Biochemist: The target is a bacterial GIY-YIG nuclease family protein, possibly just one domain of it: MERDTYKYHLKQGRKVVHKGITDDLDRREIEHQRNYPGARIQQVGRRTSRTAALKWEREGGKRSYRK

The starting design is an 81-residue minibinder: SKAEEERLLKEGDELENDYSSRFAELKERFSGSPAKLRILDSKQQRLNAFLDRAEKESPRAYYEAVGIVNRIADRIERLYQ

Predicted starting complex, target first:
């Protein structure tokens, strides 16, 4: 199983404006500047498999409190 | 078996999402406190190293370690309420 996918929050200042996944954080941050000038990526946890990252993204980056 | 090992890795990977999100939420909550952010970063680095070591050991060890770090994250969340 290959752990090749980053999960991240995109932040303008302290505000999370987008949550996403990527294989390249630096490239993705640059791409976001068009819609979110000045935004910076904050990585969420370790890299995971693409399947797990997609699940996280699909669920809106939520956690289960009761797990 | 190989199928069970793949299942443990997949389930562990998904459970690791909860741990990751818990720390992201804690860091967002305390984004105005550099001192608390440094503590949370340090704790996360140590827990991530623990996961990395468990993953190198076996799929079973990784799965169990993900359970442990989630319980630790839950305790941290309650401590900082």
């Amino acid at each position: 199983m290959e752990r090749d996918t980053y999960k991240y929050h995109l932040k303008q200042g302290r505000k999370v404006v987008h949550k996403g996944i990527t294989d390249d954080l630096d490239r993705r941050e640059i791409e976001h500047q068009r819609n979110y000038p000045g935004a910076r990526i904050q990585q969420v946890g370790r890299r995971t498999s693409r399947t797990a990252a997609l699940k996280w993204e699909r669920e809106g980056g939520k956690r289960s409190y009761r797990k | 078996s190989k199928a069970e090992e793949e299942r443990l890795l997949k389930e562990g990977d998904e459970l690791e999402n909860d741990y990751s999100s818990r720390f992201a939420e804690l860091k967002e909550r305390f984004s105005g406190s550099p001192a608390k952010l440094r503590i949370l970063d340090s704790k996360q680095q140590r827990l991530n190293a623990f996961l990395d070591r468990a993953e190198k050991e076996s799929p079973r060890a990784y799965y169990e370690a993900v359970g442990i770090v989630n319980r630790i994250a839950d305790r941290i969340e309650r401590l900082y309420q």

Where do they meet?

Structural biologist: At a basic surface. The target presents R3 and R46 from loops, K7 from a strand, and A52, K55 and W56 from a helix. The binder's first helix supplies most contacts, with its second helix beside target R3 and R46. All structures and binding effects here are computed, not measured.

Biochemist: What would you expect from L9->I + S21->H in the binder?

Structural biologist: Much weaker predicted binding. On the first helix, L9 rests against target M1, while S21 hydrogen-bonds to target W56 and the G61 backbone. Histidine may be too bulky to replace serine there, but the variant has no reliable pose to separate the two swaps. The start remains the running best.

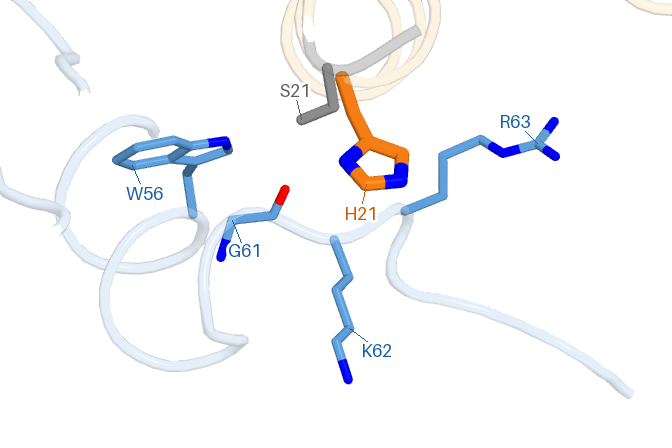
S21->H near target W56, G61 and R63, with the old side chain gray, the new one orange and target residues blue. Throughout, dashed lines are the polar contacts of just the one model drawn; a bond that most other predictions lack is treated as absent in the text.

Biochemist: Rate D18->E + S20->D: helps, hurts, or neutral?

Structural biologist: Helps, by prediction. S20 lies against target V44, whereas D20 meets target G45 and forms a salt bridge with K7. That charge pairing plausibly outweighs the losses, though neither swap is tried alone: E18 drops D18's hydrogen bond to the target S64 backbone, and binder D13 sheds some contacts. Both swaps enter the running best.

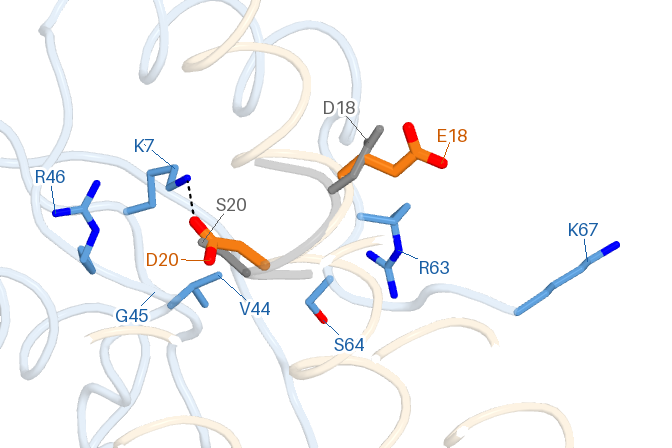
D18->E + S20->D with target K7, V44, G45 and S64.

Biochemist: Assume S21->H + A24->Q comes next. Is binding predicted to drop?

Structural biologist: Yes, it is. H21 trades serine's hydrogen bond to target W56 for one to E59, and lies against W56 and R63. Q24 leans on target H9, which alanine only grazes. Binder D20 loses target G45, so the larger side chains may disturb the neighboring fit. Neither swap is kept.

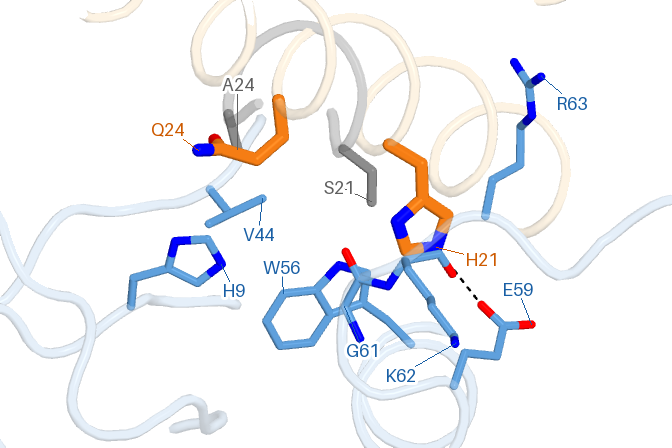
S21->H + A24->Q with target H9, W56, E59 and R63.

Biochemist: Would S21->H + N70->E help or hurt?

Structural biologist: Hurt, in the prediction. Binder position 70, on the third helix, has no lasting contact either way. H21 again bonds to target E59 instead of W56, and binder D20 again loses target G45. Histidine is the common suspect, and the running best stands.

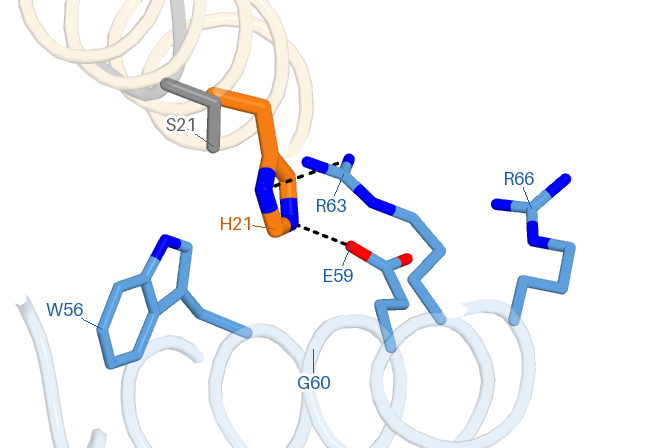
S21->H with target W56, E59 and R63.

Biochemist: What should I expect of K10->I + A24->Q?

Structural biologist: Expect much weaker binding. Unlike lysine, I10 settles against target T51, A52 and K55, while Q24 only skims target Q42 and R63. The binder shifts, and its D13 exchanges target R3 and S49 for K7 and T48. The new contacts apparently fail to repay that rearrangement.

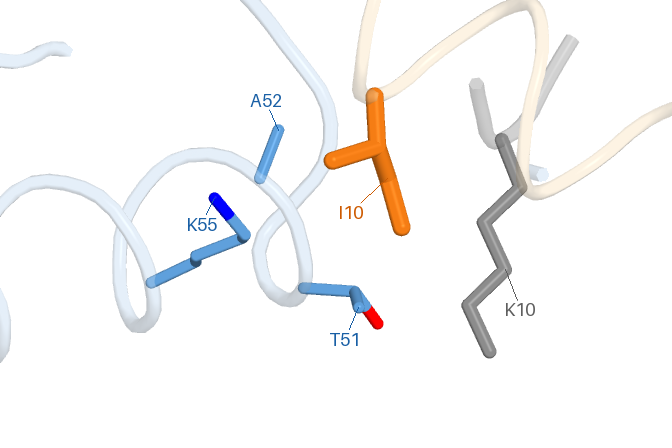
K10->I with target T51, A52 and K55.

Biochemist: How do you rate L9->I + A24->Q?

Structural biologist: It is predicted to hurt badly. Neither L9 in the running best nor I9 holds the target steadily. Q24 meets target H9 and hydrogen-bonds to Q42, and the pose shifts. Those contacts don't explain the loss, although Q24 is a recurring suspect.

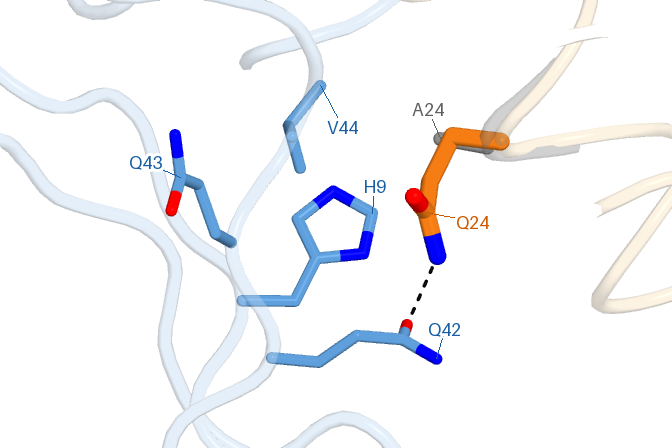
A24->Q with target H9, Q42 and V44.

Biochemist: Suppose D13->E + E16->Q + A24->V + E25->R. Does predicted binding fall?

Structural biologist: Yes, steeply. D13 pairs with target R3 and hydrogen-bonds to S49, while E16 pairs with target R3 and R46. A24 and E25 are peripheral. The variant sits differently, with all four positions disengaged. Lengthening one acid and neutralizing the other may undo the hold on those arginines.

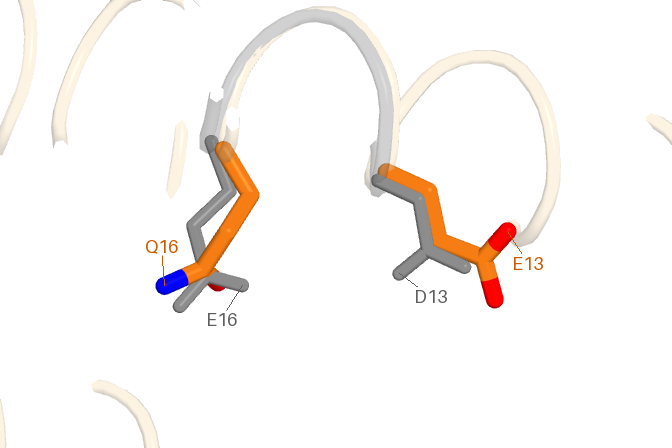
D13->E + E16->Q, with the old binder overlaid on the new pose and no target residue near enough to draw.

Biochemist: Would N17->K + E25->S help or hurt the interaction?

Structural biologist: Hurt greatly, as modelled. N17 hydrogen-bonds to target K7 and the A52 backbone and nestles against W56, whereas E25 just brushes target R66. Neither replacement keeps a contact in the changed pose. Lysine cannot accept a hydrogen bond as the amide does, and target K7 probably repels it.

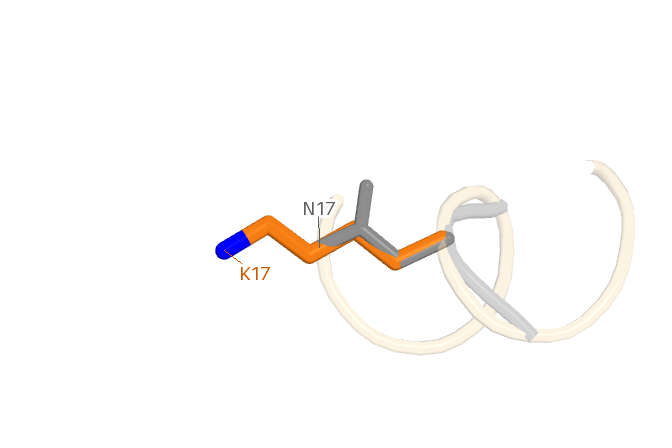
N17->K, with the old binder placed on the new pose and no target residue within drawing range.

Biochemist: What would you expect with E16->L + N17->D + I72->W + R75->D?

Structural biologist: Far weaker predicted binding, with no dependable pose. Leucine cannot replace E16's salt bridges to target R3 and R46, and aspartate lacks the donor group N17 offers the target A52 backbone. Binder I72 and R75 lack steady target contacts, but changing them could unsettle the third helix.

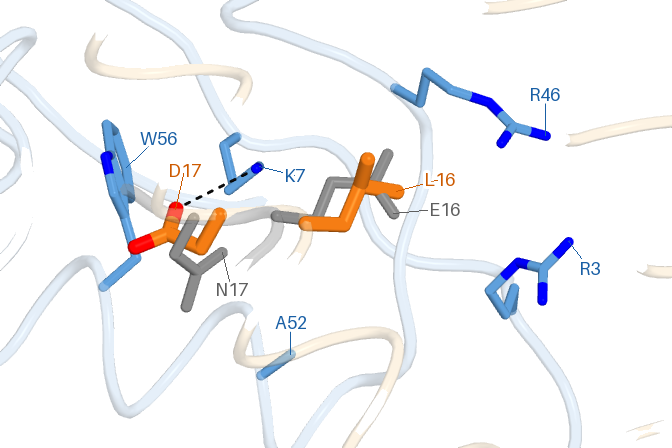
E16->L + N17->D with target R3, K7, R46, A52 and W56.

Biochemist: Is L51->T + D52->S helpful, harmful, or neutral?

Structural biologist: Very harmful, by prediction. On the second helix, D52 forms a salt bridge with target R46, which L51 lightly touches. The variant has no convincing placement. Losing the charge may be responsible, though threonine and serine are also modest helix formers.

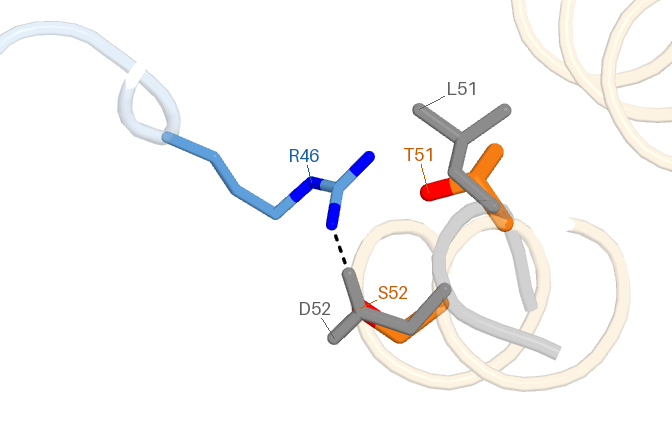
L51->T + D52->S with target R46.

Biochemist: Assume N17->R + G32->D + L51->W + Y62->D. Is binding expected to drop?

Structural biologist: Yes, sharply, and no trustworthy pose emerges. G32, in a loop, only grazes target R14, and L51 and Y62 make glancing contact with target R46. N17 has more to lose: a long, positive arginine seems ill suited to its place between target K7 and A52. The other swaps may contribute.

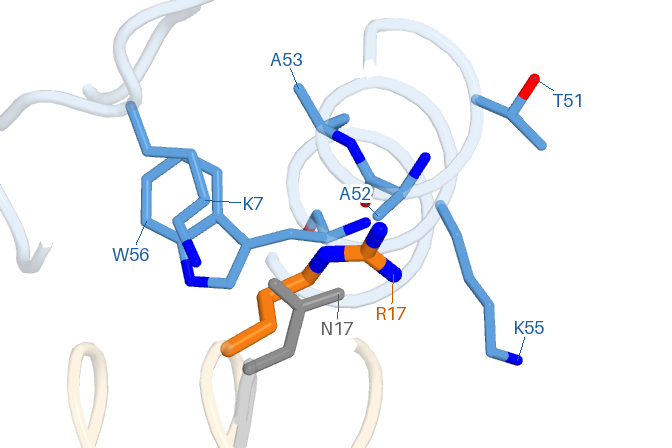
N17->R, overlaid on the earlier pose, with target K7, A52 and W56.

Biochemist: Does D52->E + E55->K help or hurt?

Structural biologist: It hurts computed binding severely. D52 and E55 both pair with target R46, and E55 also with target R3. The binder adopts another pose in which neither replacement engages. Reversing a charge beside two arginines is the likelier cause, although the longer acid could matter too.

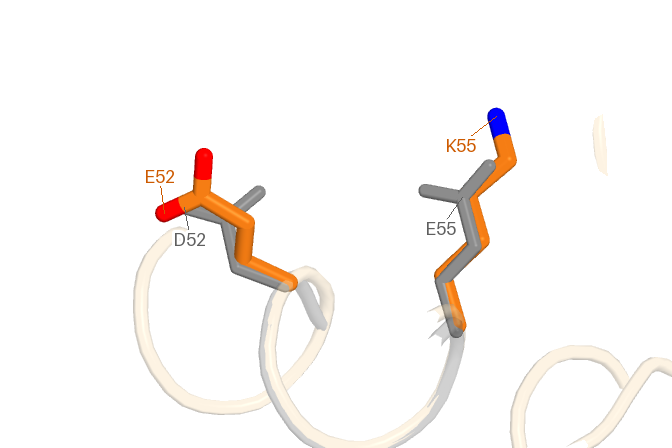
D52->E + E55->K, with the old binder superposed on the new pose and no target residue close enough to show.

Biochemist: And your expectation for K2->P + L15->R + D20->V + A24->E?

Structural biologist: Expect much weaker binding. V20 touches target K7 but cannot keep aspartate's salt bridge. E24 gains hydrogen bonds to target H9 and W56, yet the binder shifts, and its N17 and S21 lose theirs to target K7 and W56. That looks like a poor exchange. Binder positions 2 and 15 stay unengaged.

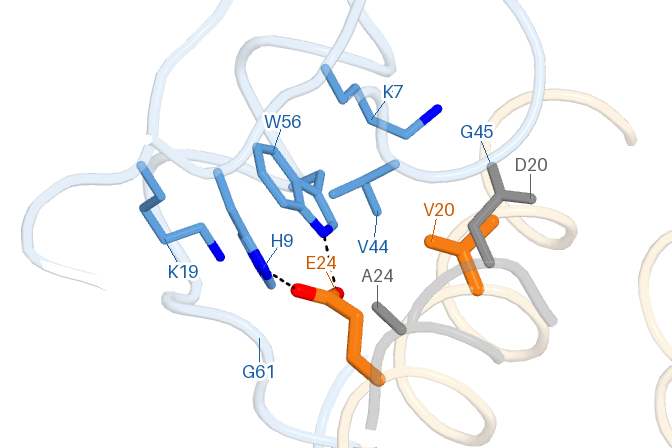
D20->V + A24->E with target K7, H9, V44 and W56.

Biochemist: Rate L9->I + K10->I + R60->E + Y62->Q.

Structural biologist: Predicted to help. Where L9 and K10 have no stable contacts, both isoleucines meet target M1, and I10 also reaches target T51. Binder E6 joins them at M1, and binder D13 regains its bond to the target S49 backbone while leaving A52. E60 makes no steady contact, and Q62, like tyrosine, skims target R3 and R46.

Nonpolar packing and a more negative binder may both contribute. Each isoleucine also appears in earlier losing variants, so neither earns the credit alone. All four swaps join the running best.

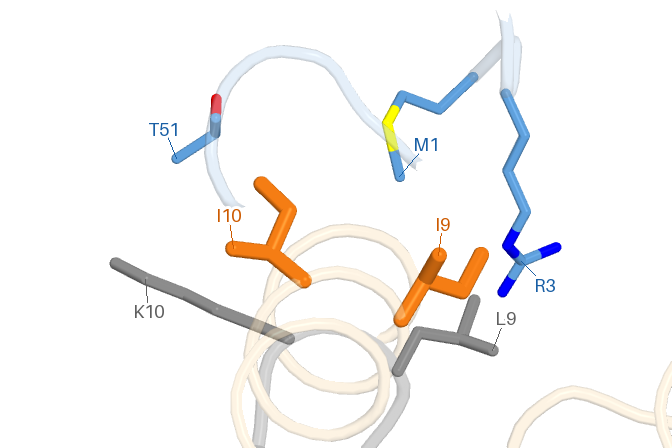
L9->I + K10->I with target M1, R3 and T51.

Biochemist: With N17->W + S31->W + Q44->H + Q62->E, is binding predicted to drop?

Structural biologist: Yes, by a lot, and the pose becomes uncertain. Binder S31, Q44 and Q62 touch the target only lightly, while N17 bonds to target K7 and A52. A bulky indole is unlikely to reproduce those two hydrogen bonds, making that swap my main suspect.

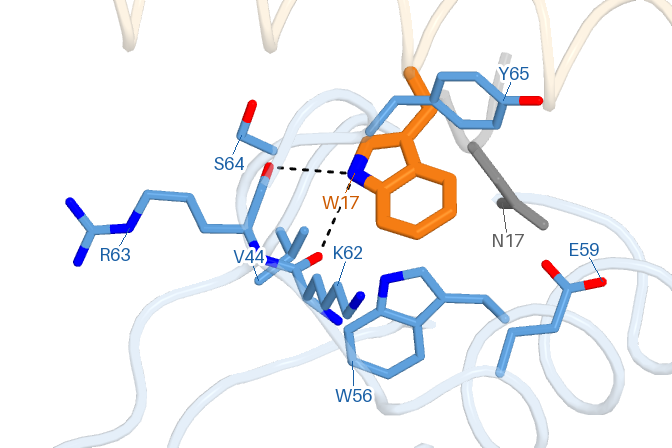
N17->W with target V44, W56, E59 and R63.

Biochemist: Would E16->L + L37->S help or hurt?

Structural biologist: Hurt considerably, the prediction says, leaving no credible pose. Leucine removes the charge that pairs E16 with target R46. L37 has no regular target contact, but a serine there might weaken the binder's own helical packing.

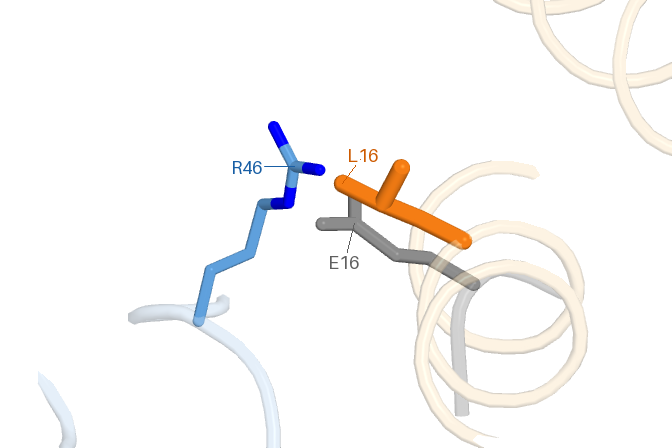
E16->L with target R46.

Biochemist: What would you expect from E14->K + E16->R + A24->E + E28->L?

Structural biologist: Much weaker predicted binding, without a settled pose. E14 rests on target A52 and K55, and E16 pairs with target R46, so making both positive probably introduces repulsion. A24 hardly reaches target H9, and E28 has no steady partner. The running best is unchanged.

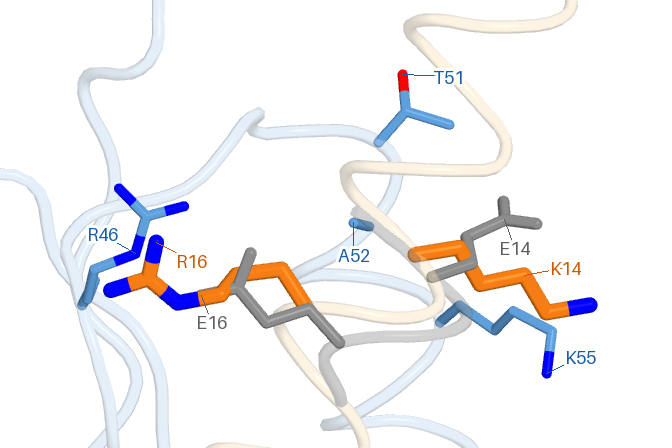
E14->K + E16->R, overlaid on the earlier pose, with target R46, A52 and K55.

Biochemist: Which design is best overall?

Structural biologist: The one carrying L9->I + K10->I + D18->E + S20->D + R60->E + Y62->Q. It is predicted to bind far better than the start, with a confidently modelled interface: SKAEEERLIIEGDELENEYDSRFAELKERFSGSPAKLRILDSKQQRLNAFLDRAEKESPEAQYEAVGIVNRIADRIERLYQ

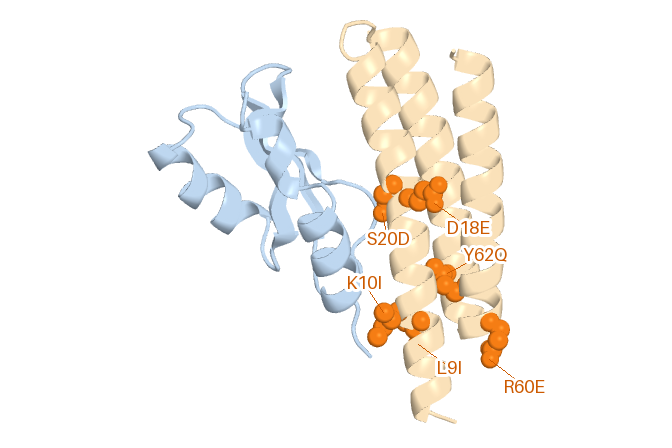
The final complex, with the target pale blue, the binder pale orange and side chains that differ from the start as orange spheres.

Biochemist: So what does this target want from a binder?

Structural biologist: The predictions favor acids placed against its basic residues: binder D13 and E55 at target R3, binder E16, D52 and E55 at target R46, and binder D20 at target K7. They favor a compact amide at binder position 17, linking target K7 to the A52 backbone. Isoleucines at binder positions 9 and 10 can cover target M1 and T51, though their value seems to depend on the accompanying swaps.

They argue against neutralizing or reversing those acids, replacing binder N17, or introducing histidine at 21 or larger residues at 24. Every variant combines swaps, so these single-position preferences are inferences. Added contacts alone are a poor guide here, since variants that gain them while shifting the pose fare much worse.